# Mutating an antibody against a single-stranded DNA-binding protein

Target, a single-stranded DNA-binding protein from the Bacteroidota/Chlorobiota group: MSRSLNKVMLIGNIGKDPEVNFTPSGIPVATFSLATTEAWKDKDGHFQEKTEWHTIISWRGLAEIAQRHIHKGAKLYVEGRIQSRTFDDKDGHRRYFTEILADNIIMLDTKQRADGSPNDTHSQGNSPENQHNPIHPNNDIPF

Starting antibody Fv, with each chain numbered sequentially: VH: EVQLQQSGPELVKPGASVKISCKASGYTFRNKGINWVKQSHGKNLEWIGLINLEKGKTRYNQKFKGKATLTVDKSSRTAYMELLSLTSEDSAVYYCARSLSPGQLMDVWGAGTTVTVSS VL: DIQMTQTTSSLSASLGDRVTISCRASQDIDDSLHWYQQKPDGTVNLLIFYADYLDSGVPSRFSGSGSGTDYSLTISNLEQEDIATYFCQQTYDIVGTFGGGTKLEIK

Every structure and effect described here is a computed prediction, and none is a measurement.

## Trial 1

What does heavy N52I + light F49L + light Y50Q do to the starting design, the first parent? Heavy N52, in CDR-H2, has no lasting contact. Light framework residue F49 rests on target E64 and I65, and light Y50, in CDR-L2, covers target P28, R60, G61 and E64.

Prediction: The effect is strongly negative, and the parent stays. No reliable pose emerges. Removing two aromatic rings from one target helix may cost too much contact, though the three mutations cannot be separated.

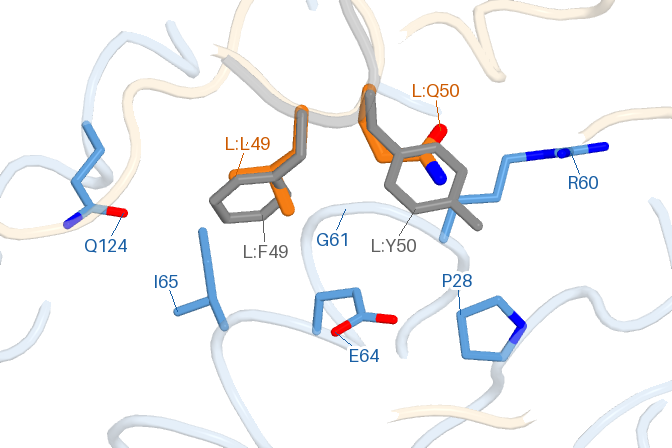
Light Y50Q + light F49L overlaid on the parent's pose near target P28, R60, G61, E64 and I65, with old side chains gray, new ones orange and target residues blue. Here and below, any dashes link polar atoms that lie close in one sampled model; the text counts only contacts that most of the models share.

## Trial 2

How does light S32D + light D52N fare? Light S32, in CDR-L1, hydrogen-bonds to target R60, while light D52, in CDR-L2, makes no regular contact.

Prediction: The pair is expected to diminish binding and is dropped. Aspartate could in principle pair with R60, but the variant has no dependable pose, so contacts cannot explain the loss.

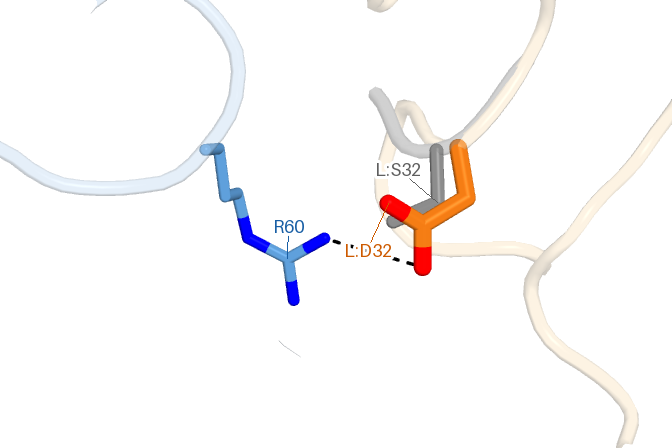
Light S32D beside target R60.

## Trial 3

What follows from light Y92E? This CDR-L3 tyrosine only grazes target S25.

Prediction: The mutation is predicted to boost binding, and the variant becomes the parent. The pose shifts, and light E92 forms a salt bridge with target R60 and a backbone hydrogen bond to target S25. The gain probably comes from replacing an underused ring with a charge that complements the arginine.

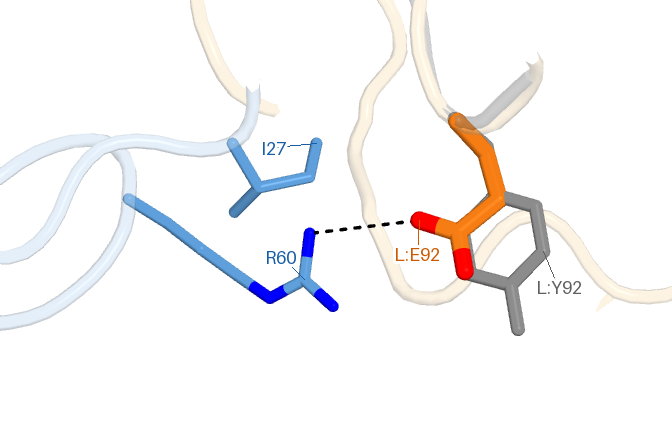
Light Y92E with target I27 and R60, the old binder overlaid on the new pose.

## Trial 4

What happens with heavy E54R + light D30Y? Heavy E54, in CDR-H2, has no stable contact. Light D30, in CDR-L1, lies against target R60, making a salt bridge and a backbone hydrogen bond.

Prediction: The effect is about neutral, so the parent is kept. Heavy R54 finds no partner, and light Y30 merely brushes R60. The pose shifts, and light S32, F49 and E92 each lose a contact, with target R60, G61 and S25 respectively. The contacts do not explain why this costs so little.

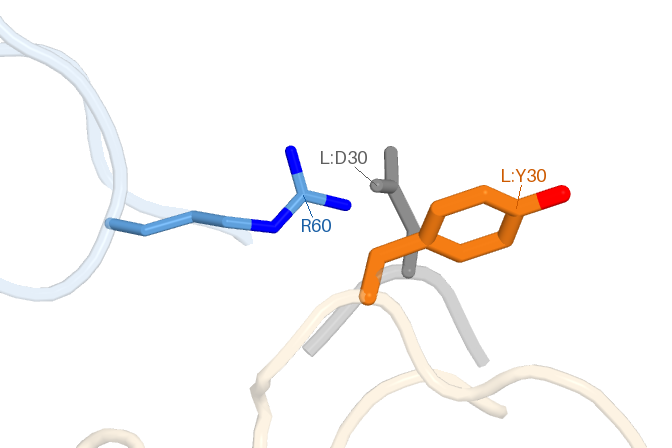
Light D30Y beside target R60.

## Trial 5

What is the effect of heavy N31G + light Y50R? Heavy N31, in CDR-H1, lightly touches target Q67. Light Y50 lies across target R60, G61 and E64.

Prediction: The pair is expected to diminish binding sharply and is discarded. The variant cannot be placed with confidence. As in trial 1, the ring at light 50 is gone, which suggests that it matters, although neither trial changes it alone.

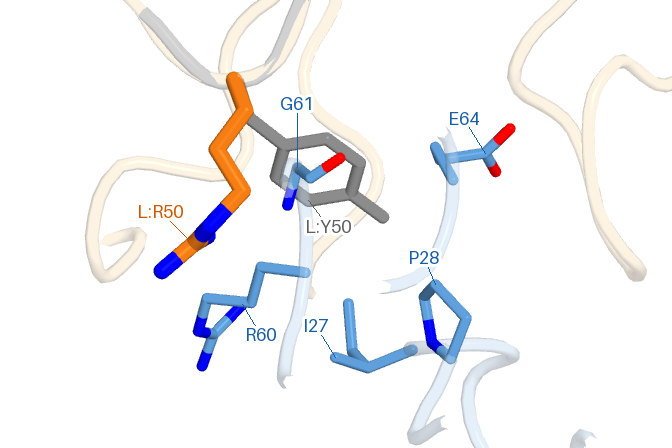
Light Y50R overlaid on the parent's pose near target I27, P28, R60, G61 and E64.

## Trial 6

How does heavy L100E + heavy D107Y change things? Both sit in CDR-H3, where L100 leans on target Q67 and D107 lies against target R68 in a salt bridge.

Prediction: The effect is positive, giving a new parent. In a shifted pose, heavy E100 keeps its contact with Q67 and adds a hydrogen bond. Heavy Y107 gives up the salt bridge but stays against R68. Aromatic rings often pair well with arginine, which may compensate, but either mutation could be responsible.

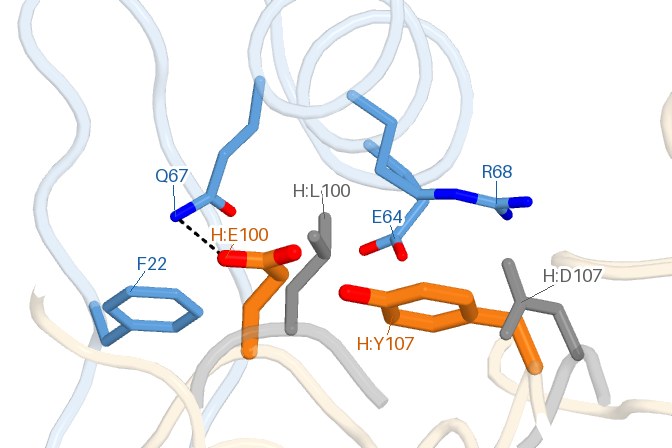
Heavy L100E + heavy D107Y with target F22, E64, Q67 and R68.

## Trial 7

What comes of heavy Q104K + light Y53F? Heavy Q104, in CDR-H3, has no consistent partner. Light Y53, in CDR-L2, sits on target G61, L62 and I65.

Prediction: Together they are expected to boost binding, and both are carried forward. Heavy K104 donates a hydrogen bond to the backbone of target S25. Light F53 covers the same nonpolar patch as before, so the hydroxyl seems unnecessary. The share of each mutation is unknown.

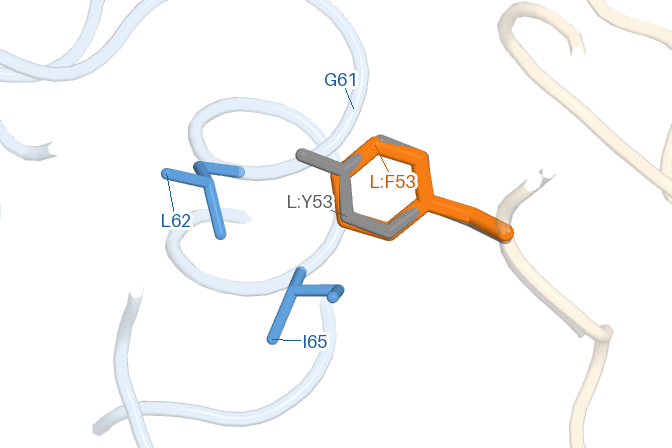
Light Y53F with target G61, L62 and I65.

## Trial 8

What does heavy G103T do? This CDR-H3 glycine just reaches target F22 and G26.

Prediction: Modelled binding is essentially unchanged, and the parent stays. Heavy T103 settles against target F22 and P28. There appears to be room for a small side chain, but the added contact brings no clear benefit.

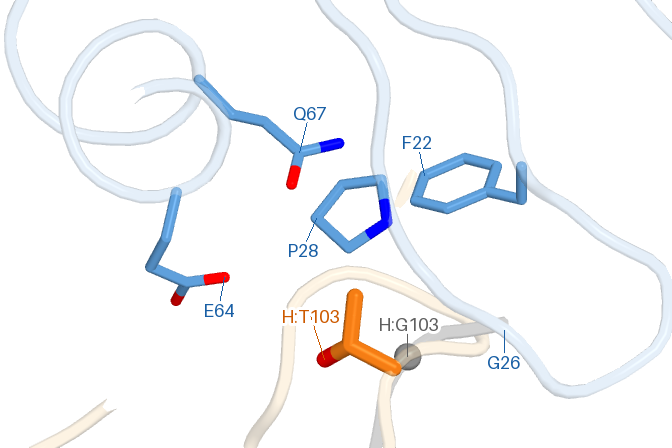
Heavy G103T with target F22, G26, P28, E64 and Q67, the old binder overlaid on the new pose.

## Trial 9

How does the parent respond to heavy L105K + light S32N? Heavy L105, in CDR-H3, rests against target E64. Light S32 now only skims target I27 and R60.

Prediction: A large negative effect rules the pair out. No trustworthy pose is found, even though lysine might seem a natural partner for E64. Burying a charge at heavy 105 or crowding light 32 could be the cause, but there are no contacts to confirm either.

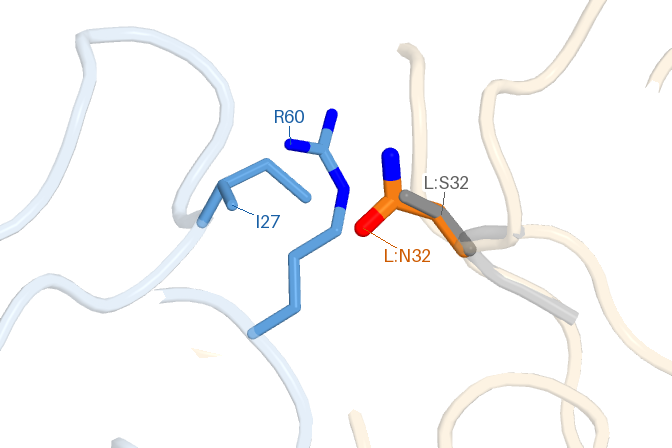
Light S32N overlaid on the parent's pose near target I27 and R60.

## Trial 10

What is the result of light F49Q? This framework ring contacts G61, E64 and I65 on the target helix.

Prediction: The mutation is expected to diminish binding, so F49 stays. Light Q49 touches G61 and hydrogen-bonds to its backbone but loses E64 and I65, while light Y50 picks up E64. A polar bond apparently cannot replace the ring's broad nonpolar contact.

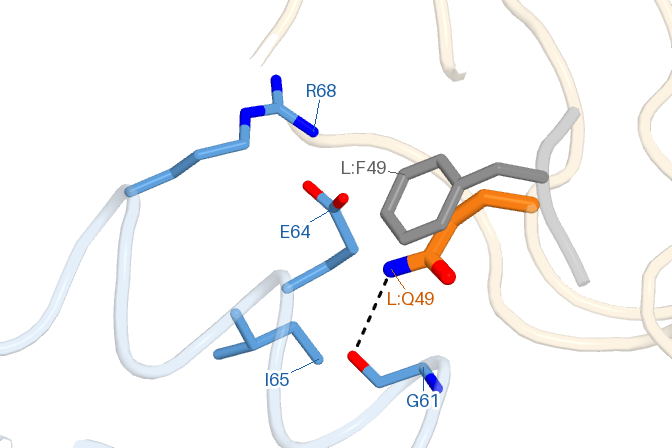
Light F49Q with target G61, E64, I65 and R68.

## Trial 11

What happens when both sites stay hydrophobic, in heavy L105I + light F49L? Heavy L105 touches target E64, and light F49 spans target G61, E64 and I65.

Prediction: The effect is strongly negative, and neither mutation is kept. Both new residues touch E64, as do light Y50 and heavy Y107, the latter also through a hydrogen bond. Light L49, however, misses G61 and I65. Losing I65 is shared with trial 10, which hints that shape matters as well as hydrophobicity, though heavy L105I may contribute.

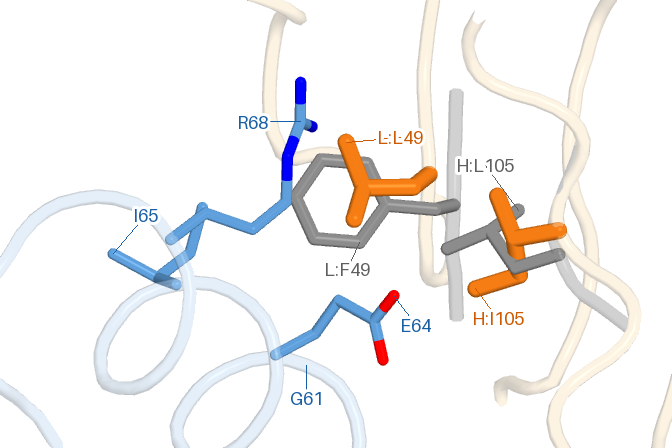
Light F49L + heavy L105I with target G61, E64, I65 and R68.

## Trial 12

What does heavy F29S + heavy E100L + heavy P102S bring? Heavy F29, in CDR-H1, makes no sustained contact. In CDR-H3, E100 touches and hydrogen-bonds to target Q67, and P102 sits on target F22.

Prediction: The effect is positive, and this variant takes over as parent. The restored heavy L100 reaches target F22, P28, E64 and Q67, and heavy S102 keeps F22. Heavy S29 stays off the target, but its neighbor R30 gains a salt bridge with target D17 and a hydrogen bond to the backbone of target A66. F29S may let CDR-H1 rearrange, though no mutation is isolated.

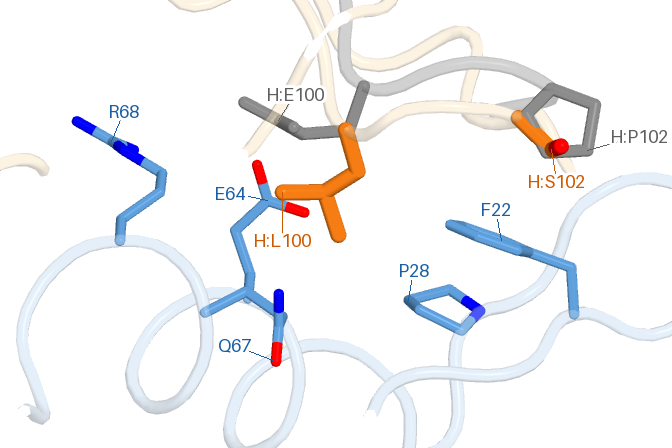
Heavy E100L + heavy P102S with target F22, P28, E64, Q67 and R68.

## Trial 13

How does heavy R30K + heavy S102P compare? Heavy R30 lies against target D17 and H71, forms a salt bridge with D17, and hydrogen-bonds to H71 and the backbone of target A66, Q67 and I70. Heavy S102 touches target F22.

Prediction: These mutations are expected to diminish binding, and the parent is retained. Heavy K30 holds only Q67, while heavy P102 still meets F22. Heavy N31 loses its bond to the Q67 backbone, and target P28 trades heavy L100 for light Y50. Lysine probably cannot reproduce arginine's spread of hydrogen bonds, though the proline may also matter.

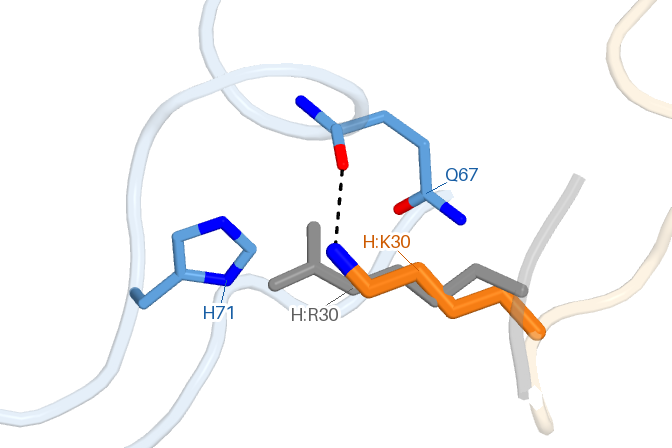
Heavy R30K with target Q67 and H71, the old binder overlaid on the new pose.

## Trial 14

What results from heavy L100H + light D30Y + light T91V? Heavy L100 contacts target F22, P28, E64 and Q67. Light D30 forms a salt bridge with target R60, and light T91, in CDR-L3, grazes target S25 and I27.

Prediction: The effect is negative, so the parent stands. Heavy H100 hydrogen-bonds to E64 and keeps Q67 but leaves F22 and P28. Light Y30 makes only a backbone hydrogen bond to R60, and light V91 changes little. The pose shifts, adding contacts with target P24, P28 and R68 but pulling heavy R30 off target D17 and A66. Since light D30Y was tolerated in trial 4, the losses at heavy 100 and 30 are the likelier cause.

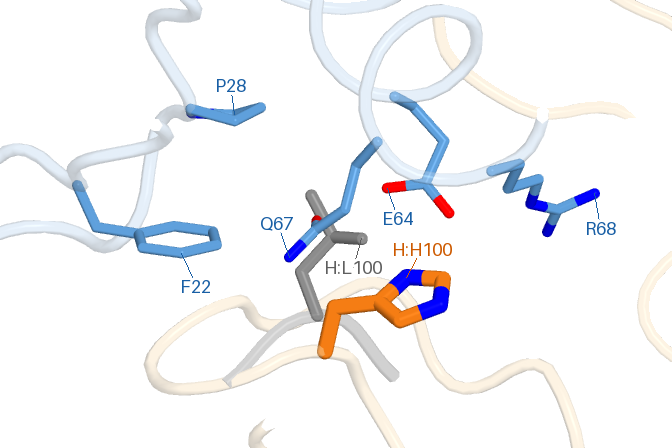
Heavy L100H with target F22, P28, E64, Q67 and R68.

## The best design

The trial 12 variant is the best overall, with a confidently modelled interface and much better predicted binding than the start. It carries heavy F29S + heavy P102S + heavy Q104K + heavy D107Y + light Y53F + light Y92E.

Final sequence: VH: EVQLQQSGPELVKPGASVKISCKASGYTSRNKGINWVKQSHGKNLEWIGLINLEKGKTRYNQKFKGKATLTVDKSSRTAYMELLSLTSEDSAVYYCARSLSSGKLMYVWGAGTTVTVSS VL: DIQMTQTTSSLSASLGDRVTISCRASQDIDDSLHWYQQKPDGTVNLLIFYADFLDSGVPSRFSGSGSGTDYSLTISNLEQEDIATYFCQQTEDIVGTFGGGTKLEIK

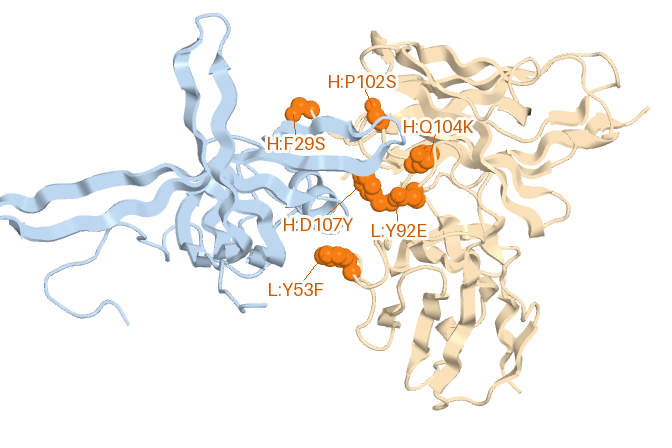
The final complex, with the target pale blue, the binder pale orange and side chains that differ from the start as orange spheres.

## What this target wants

The predictions favor aromatic cover for the target helix from G61 to R68, supplied by light F49, Y50 and F53 and heavy Y107. Leucines at heavy 105 and 100 lie against target E64, with L100 also reaching target F22 and P28.

Around this core, they favor well-placed polar groups. Target R60 takes acidic partners at light 92 and 30, with the clearest evidence for E92, plus a hydrogen bond from light S32. Heavy R30 ties target D17 and H71 to the nearby backbone, and heavy K104 and R59 bond to the backbone of target S25 and P24.

The clearest change to avoid is losing the ring at light 49. Replacing light Y50, light S32, heavy L105 or heavy R30 also looks unfavorable, though these were changed only in combination. A new hydrogen bond or a seemingly complementary charge does not by itself ensure better predicted binding.